The target is a putative snRNP Sm-like protein from Archaea.

Target sequence: MMNANVNFTQERPFDLLNKSIGKQVLVRLKNNLSIRGKITSFDAHMNIVMDGAEELDSSGELKAKLGIILLRGGNIIFVSPT

Starting antibody Fv, with its heavy chain (HC) and light chain (LC) each numbered sequentially: VH: QVQLQESGPGLVKPSETLSLTCTVSGFPVGDDYNHWVRQAPGKGLEWLGVISPSGAKSYNTPFTSRLTISVDTSKNQFSLKLSSVTAADTAVYYCARSNQNSNYHWGQGTLVTVSS VL: EIVLTQSPDFQSVTPKEKVTITCRASQSIGIYLHWYQQKPDQSPKLLIKHASTLMSGIPSRFSGSGSGTDFTLTINSLEAEDAATYYCQQDLRSPLTFGQGTKLEIK

Every structure and effect described here comes from a computed prediction of the interface, not from measurement.

## Design 1: HC S54R

HC S54R, in CDR-H2, is predicted to diminish binding relative to the starting antibody. A small hydroxyl side chain becomes long and positively charged, but neither version can be placed reliably on the target, so there are no contacts to explain the drop. The starting antibody remains the incumbent, the best design so far.

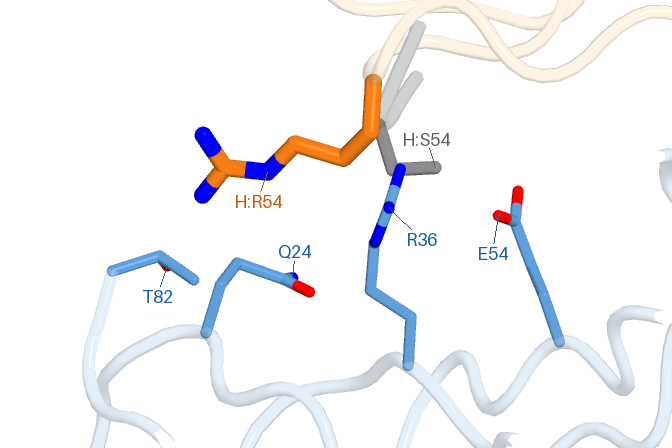
HC S54R, with the old side chain in gray, the new one in orange and target Q24, R36, E54 and T82 in blue. Each close-up shows one of several predicted models, with close polar atoms joined by dashes; the discussion ignores those that don't recur across predictions.

## Design 2: HC P53K

Predicted affinity is lower with HC P53K, next door in CDR-H2. Replacing proline with lysine frees the backbone and adds a positive charge. The binding mode is uncertain before and after, which leaves the cause open, and the mutation is dropped.

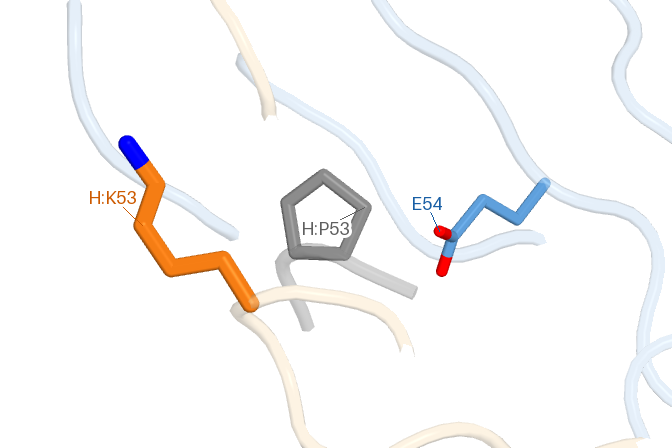
HC P53K shown with target E54.

## Design 3: LC S94Y

LC S94Y, in CDR-L3, is predicted to boost binding. The antibody now settles into a well-defined position on the target's strands. The tyrosine lies against target L62, K63, A64 and K65, and its backbone hydrogen bonds to that of target K63.

A broad ring can cover leucine, alanine and the hydrocarbon stems of lysines in a way serine cannot, which probably anchors the loop. This design becomes the incumbent.

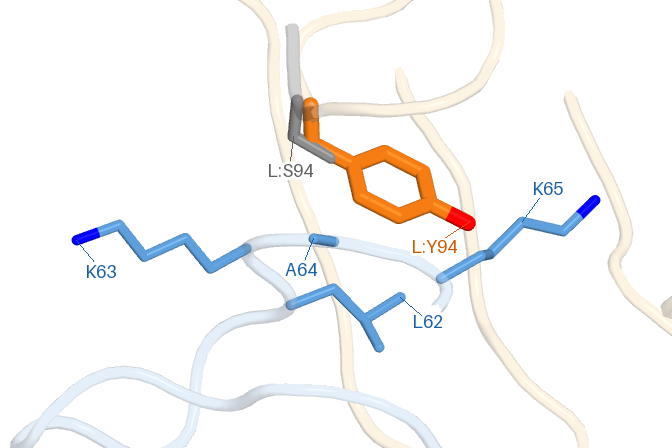
LC S94Y with target L62, K63, A64 and K65.

## Design 4: LC Y94V

With LC Y94V, predicted affinity is much lower. The tyrosine spans target L62 through K65, whereas the valine version has no dependable placement at all. Hydrophobic character alone seems insufficient here, perhaps because a short, branched side chain cannot reach across the same surface. The tyrosine stays.

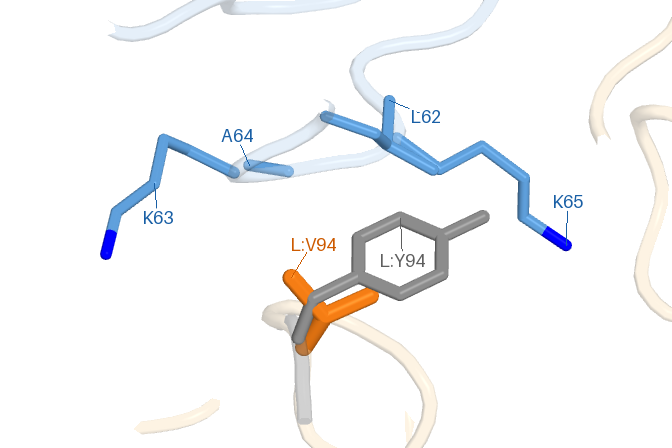
LC Y94V alongside target L62, K63, A64 and K65.

## Design 5: HC S98D

HC S98D, in CDR-H3, is predicted to boost binding greatly. The serine has no consistent partner on the target, while the aspartate forms a salt bridge with target K65. Around it, HC S102 gains a hydrogen bond to the same lysine and HC S58 comes to rest against target L62, although LC Y94 loses its contact with target K65.

The likely source of the gain is charge pairing from a previously idle position. The new incumbent carries both LC S94Y and HC S98D.

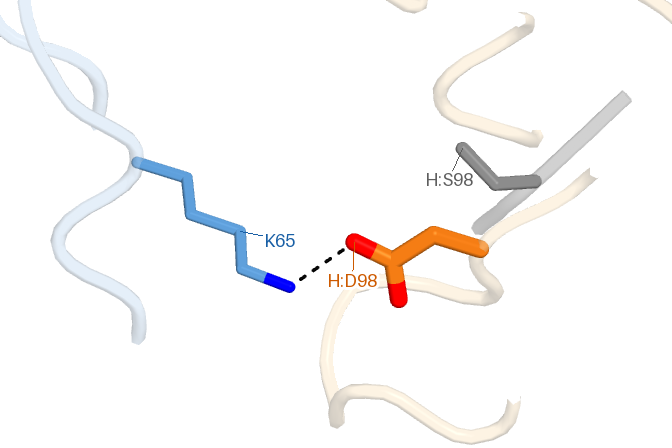
HC S98D with target K65.

## Design 6: HC S58Y and LC D91Q

Together, HC S58Y in CDR-H2 and LC D91Q in CDR-L3 are predicted to diminish binding sharply. In the incumbent, HC S58 touches target L62 and LC D91 makes its own salt bridge with target K65. The double mutant has no clear binding mode.

Tyrosine may be too bulky for the first site, and neutral glutamine cannot keep the charge pair at the second. Since neither mutation is tested alone, the blame cannot be divided. Both are discarded.

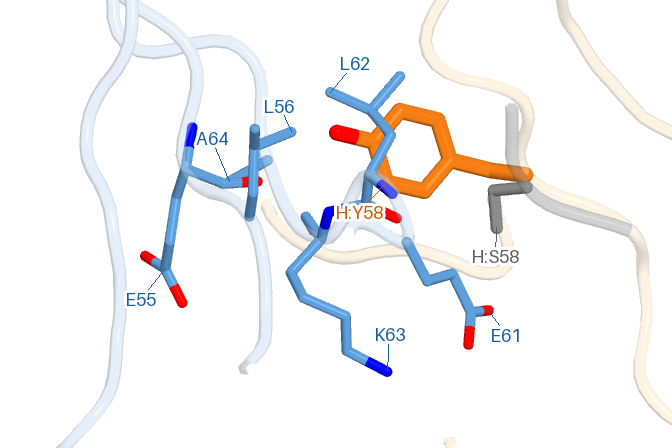
HC S58Y laid onto the earlier design's pose, with target E55, L56, E61, L62, K63 and A64.

## Design 7: HC S52T

Predicted affinity is far lower after HC S52T in CDR-H2. Serine hydrogen bonds to target E54, but threonine only grazes target E54 and L62. The contact between HC Y33 and target L62 also goes, as does the hydrogen bond from HC S102 to target K65. LC L92 gains a backbone hydrogen bond with target K65 and LC R93 meets target A64, but these do not compensate.

Threonine still has a hydroxyl, so its extra methyl group presumably spoils the fit in a tight space. The incumbent keeps its serine.

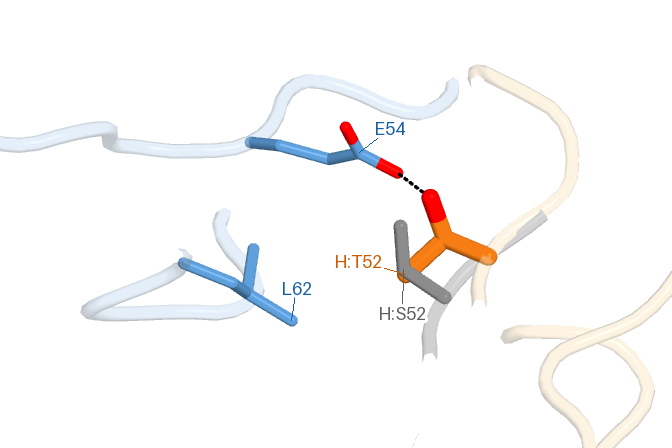
HC S52T with target E54 and L62.

## Design 8: LC Y94D

LC Y94D is predicted to diminish binding severely. Without the ring lying across target L62, K63 and A64, the antibody's position again becomes uncertain. An acid might look like a match for the nearby target lysines, but the serine, valine and aspartate results together suggest that this position needs a large packing surface. The incumbent is unchanged.

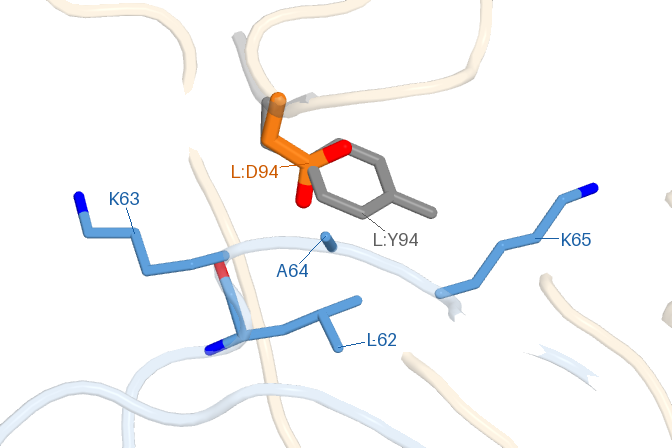
LC Y94D shown with target L62, K63, A64 and K65.

## Design 9: HC S52V

HC S52V gives a much lower predicted affinity. Valine has no hydroxyl to offer target E54, and the complex no longer takes a well-defined form. Both valine and threonine branch close to the backbone, which supports the idea that this spot suits a small, unbranched hydrogen bond donor. Serine is retained.

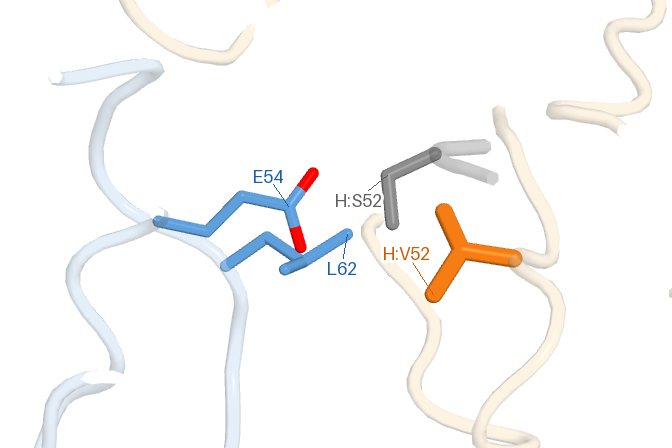
HC S52V alongside target E54 and L62.

## Design 10: HC Y33R

In CDR-H1, HC Y33R is predicted to diminish binding substantially. The tyrosine does two jobs, hydrogen bonding to target E54 while resting against target L62 and K65. Arginine makes a salt bridge with target E54, but it also brings positive charge close to target R36 and K65.

The antibody shifts. HC S52 and HC S54 lose their hydrogen bonds to target E54, and HC K57 loses its backbone pairing with target L62. Meanwhile LC Y32 picks up target K65 and G67, and LC L92 bonds to the backbone of target K65. One new salt bridge apparently cannot pay for the repulsion and the loosened CDR-H2, and the mutation is dropped.

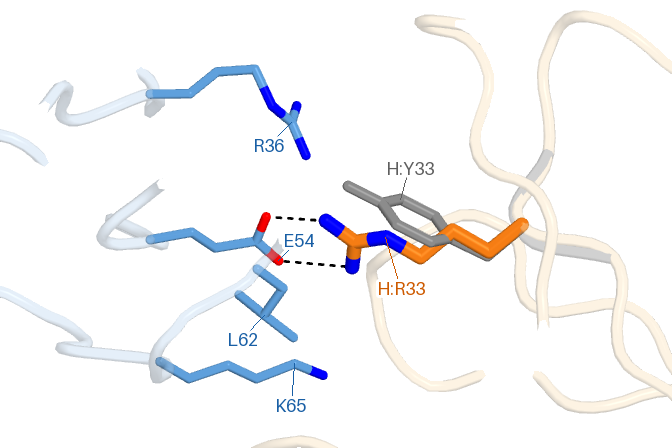
HC Y33R, with the old binder laid onto the new pose and target R36, E54, L62 and K65 drawn.

## Design 11: HC Y104F

Predicted affinity is essentially unchanged by HC Y104F in CDR-H3. The tyrosine only brushes target K65, and phenylalanine makes no lasting contact, so the hydroxyl seems dispensable. Target K65 trades its hydrogen bond with HC S102 for one with the backbone of HC N99, and HC Y33 adds packing against target E54. With no clear gain, the incumbent stays.

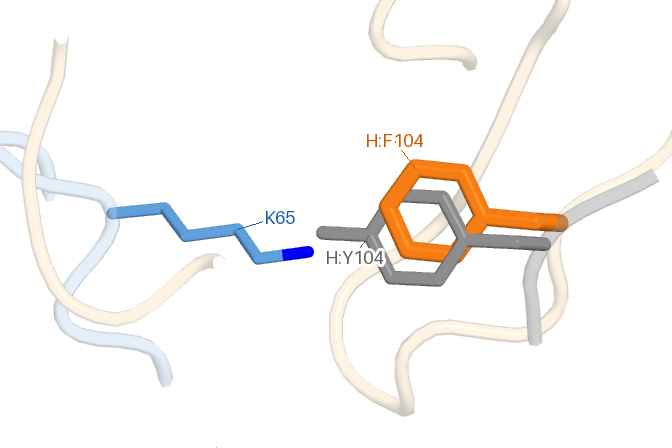
HC Y104F with target K65.

## Design 12: HC D98R

HC D98R is predicted to diminish binding steeply. Arginine still lies against target K65, but the salt bridge gives way to two neighboring positive charges. LC R93 also ends up near a like charge, target K63, while gaining contact with target A64. HC Y33 moves some of its packing from target K65 to E54.

At this position aspartate beats both neutral serine and positive arginine, as expected if pairing with the lysine's charge is what matters. The aspartate is kept.

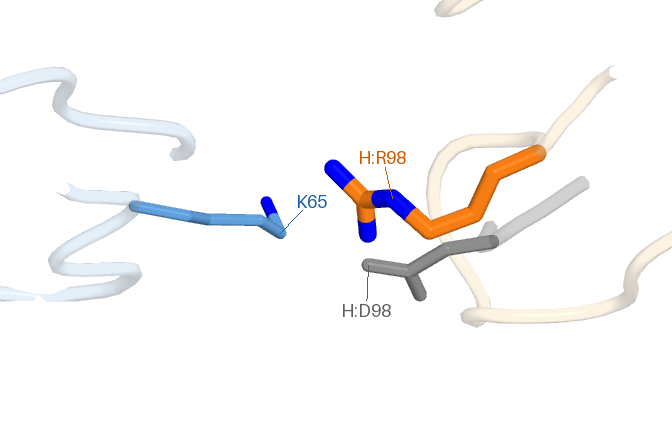
HC D98R shown with target K65.

## Design 13: HC S54M and LC L92Y

Predicted affinity is higher when HC S54M in CDR-H2 is combined with LC L92Y in CDR-L3. The serine's hydrogen bond to target E54 is lost, but methionine spreads over target Q24, R36, G37 and E54, and its backbone hydrogen bonds to target R36. At LC 92, leucine and tyrosine alike only skim target A64.

The contacts point toward methionine, though no design separates the two mutations. Its long, neutral side chain can sit beside target R36 without the repulsion that arginine might have met in design 1. Both mutations enter the incumbent.

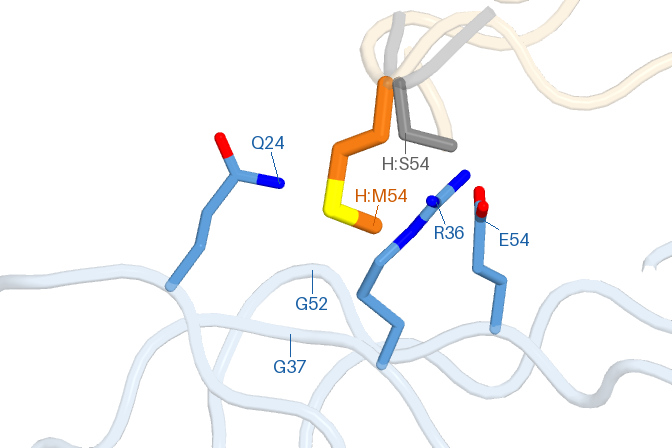
HC S54M with target Q24, R36, G37, G52 and E54.

## Design 14: HC S102Y and LC R93N

Pairing HC S102Y in CDR-H3 with LC R93N in CDR-L3 is predicted to diminish binding greatly. HC Y102 leans on target K65 in place of the serine's hydrogen bond. LC N93 gives up the arginine's salt bridge with target E55 and makes only glancing contact with target K63 and A64. The salt bridge between LC D91 and target K65 also disappears, although the HC N99 backbone gains a hydrogen bond to that lysine.

The lost charge pairs are a plausible cause, but each mutation's share is unknown. Neither is kept.

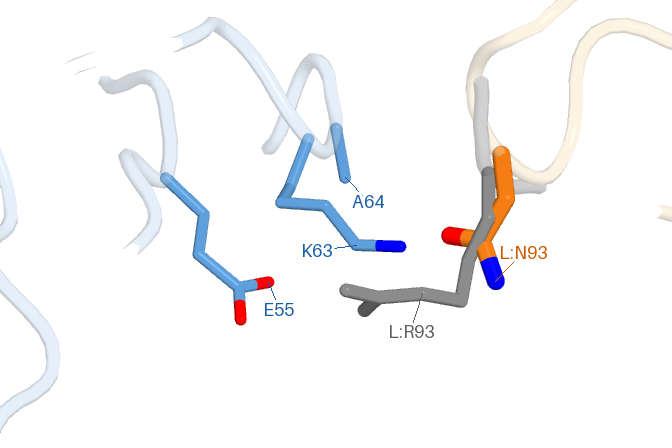
LC R93N with target E55, K63 and A64.

## Design 15: HC A56G

HC A56G, in CDR-H2, leaves predicted affinity lower. Alanine sits against target L62, whereas glycine scarcely reaches target L62 or E54. HC M54 also loses its backbone hydrogen bond to target R36. Removing the methyl group probably costs packing and makes the loop more flexible, and the incumbent holds.

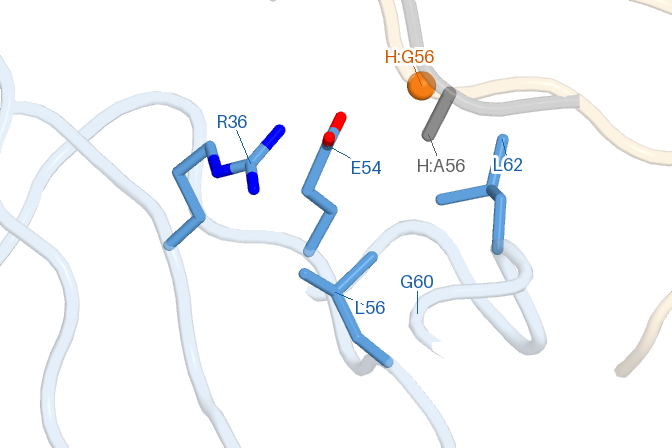
HC A56G with target R36, E54, L56, G60 and L62.

## What this target wants

The best design overall is design 13, which carries HC S54M, HC S98D, LC L92Y and LC S94Y. Its predicted affinity is far higher than the starting antibody's, and its interface is modelled with confidence.

Final sequences: VH: QVQLQESGPGLVKPSETLSLTCTVSGFPVGDDYNHWVRQAPGKGLEWLGVISPMGAKSYNTPFTSRLTISVDTSKNQFSLKLSSVTAADTAVYYCARDNQNSNYHWGQGTLVTVSS VL: EIVLTQSPDFQSVTPKEKVTITCRASQSIGIYLHWYQQKPDQSPKLLIKHASTLMSGIPSRFSGSGSGTDFTLTINSLEAEDAATYYCQQDYRYPLTFGQGTKLEIK

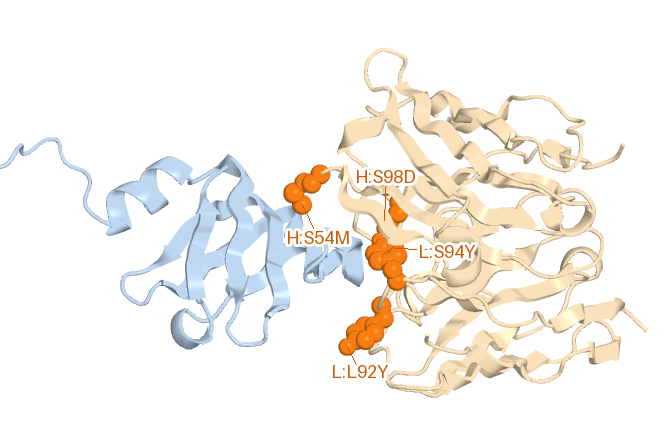
The final complex, with the target in pale blue, the binder in pale orange and side chains that differ from the start as orange spheres.

The predictions favor a binder that covers the target's strand from L62 to K65 and matches the surrounding charges. Coverage comes from a large aromatic at LC 94, with HC Y33, A56 and S58 also resting on target L62. LC Y94 and HC K57 pair with the strand's backbone. For charge, the favored arrangement puts acids at HC 98 and LC 91 against target K65, supported by the hydroxyl of HC S102, and an arginine at LC 93 against target E55. Of these, only HC 98 is tested on its own.

Target E54 is best served by neutral hydroxyls, from tyrosine at HC 33 and serine at HC 52. A long, uncharged side chain at HC 54 appears to extend the interface toward target Q24 and R36.

The predictions argue against positive charge at HC 33 or HC 98, branching at HC 52, small side chains at LC 94 and glycine at HC 56.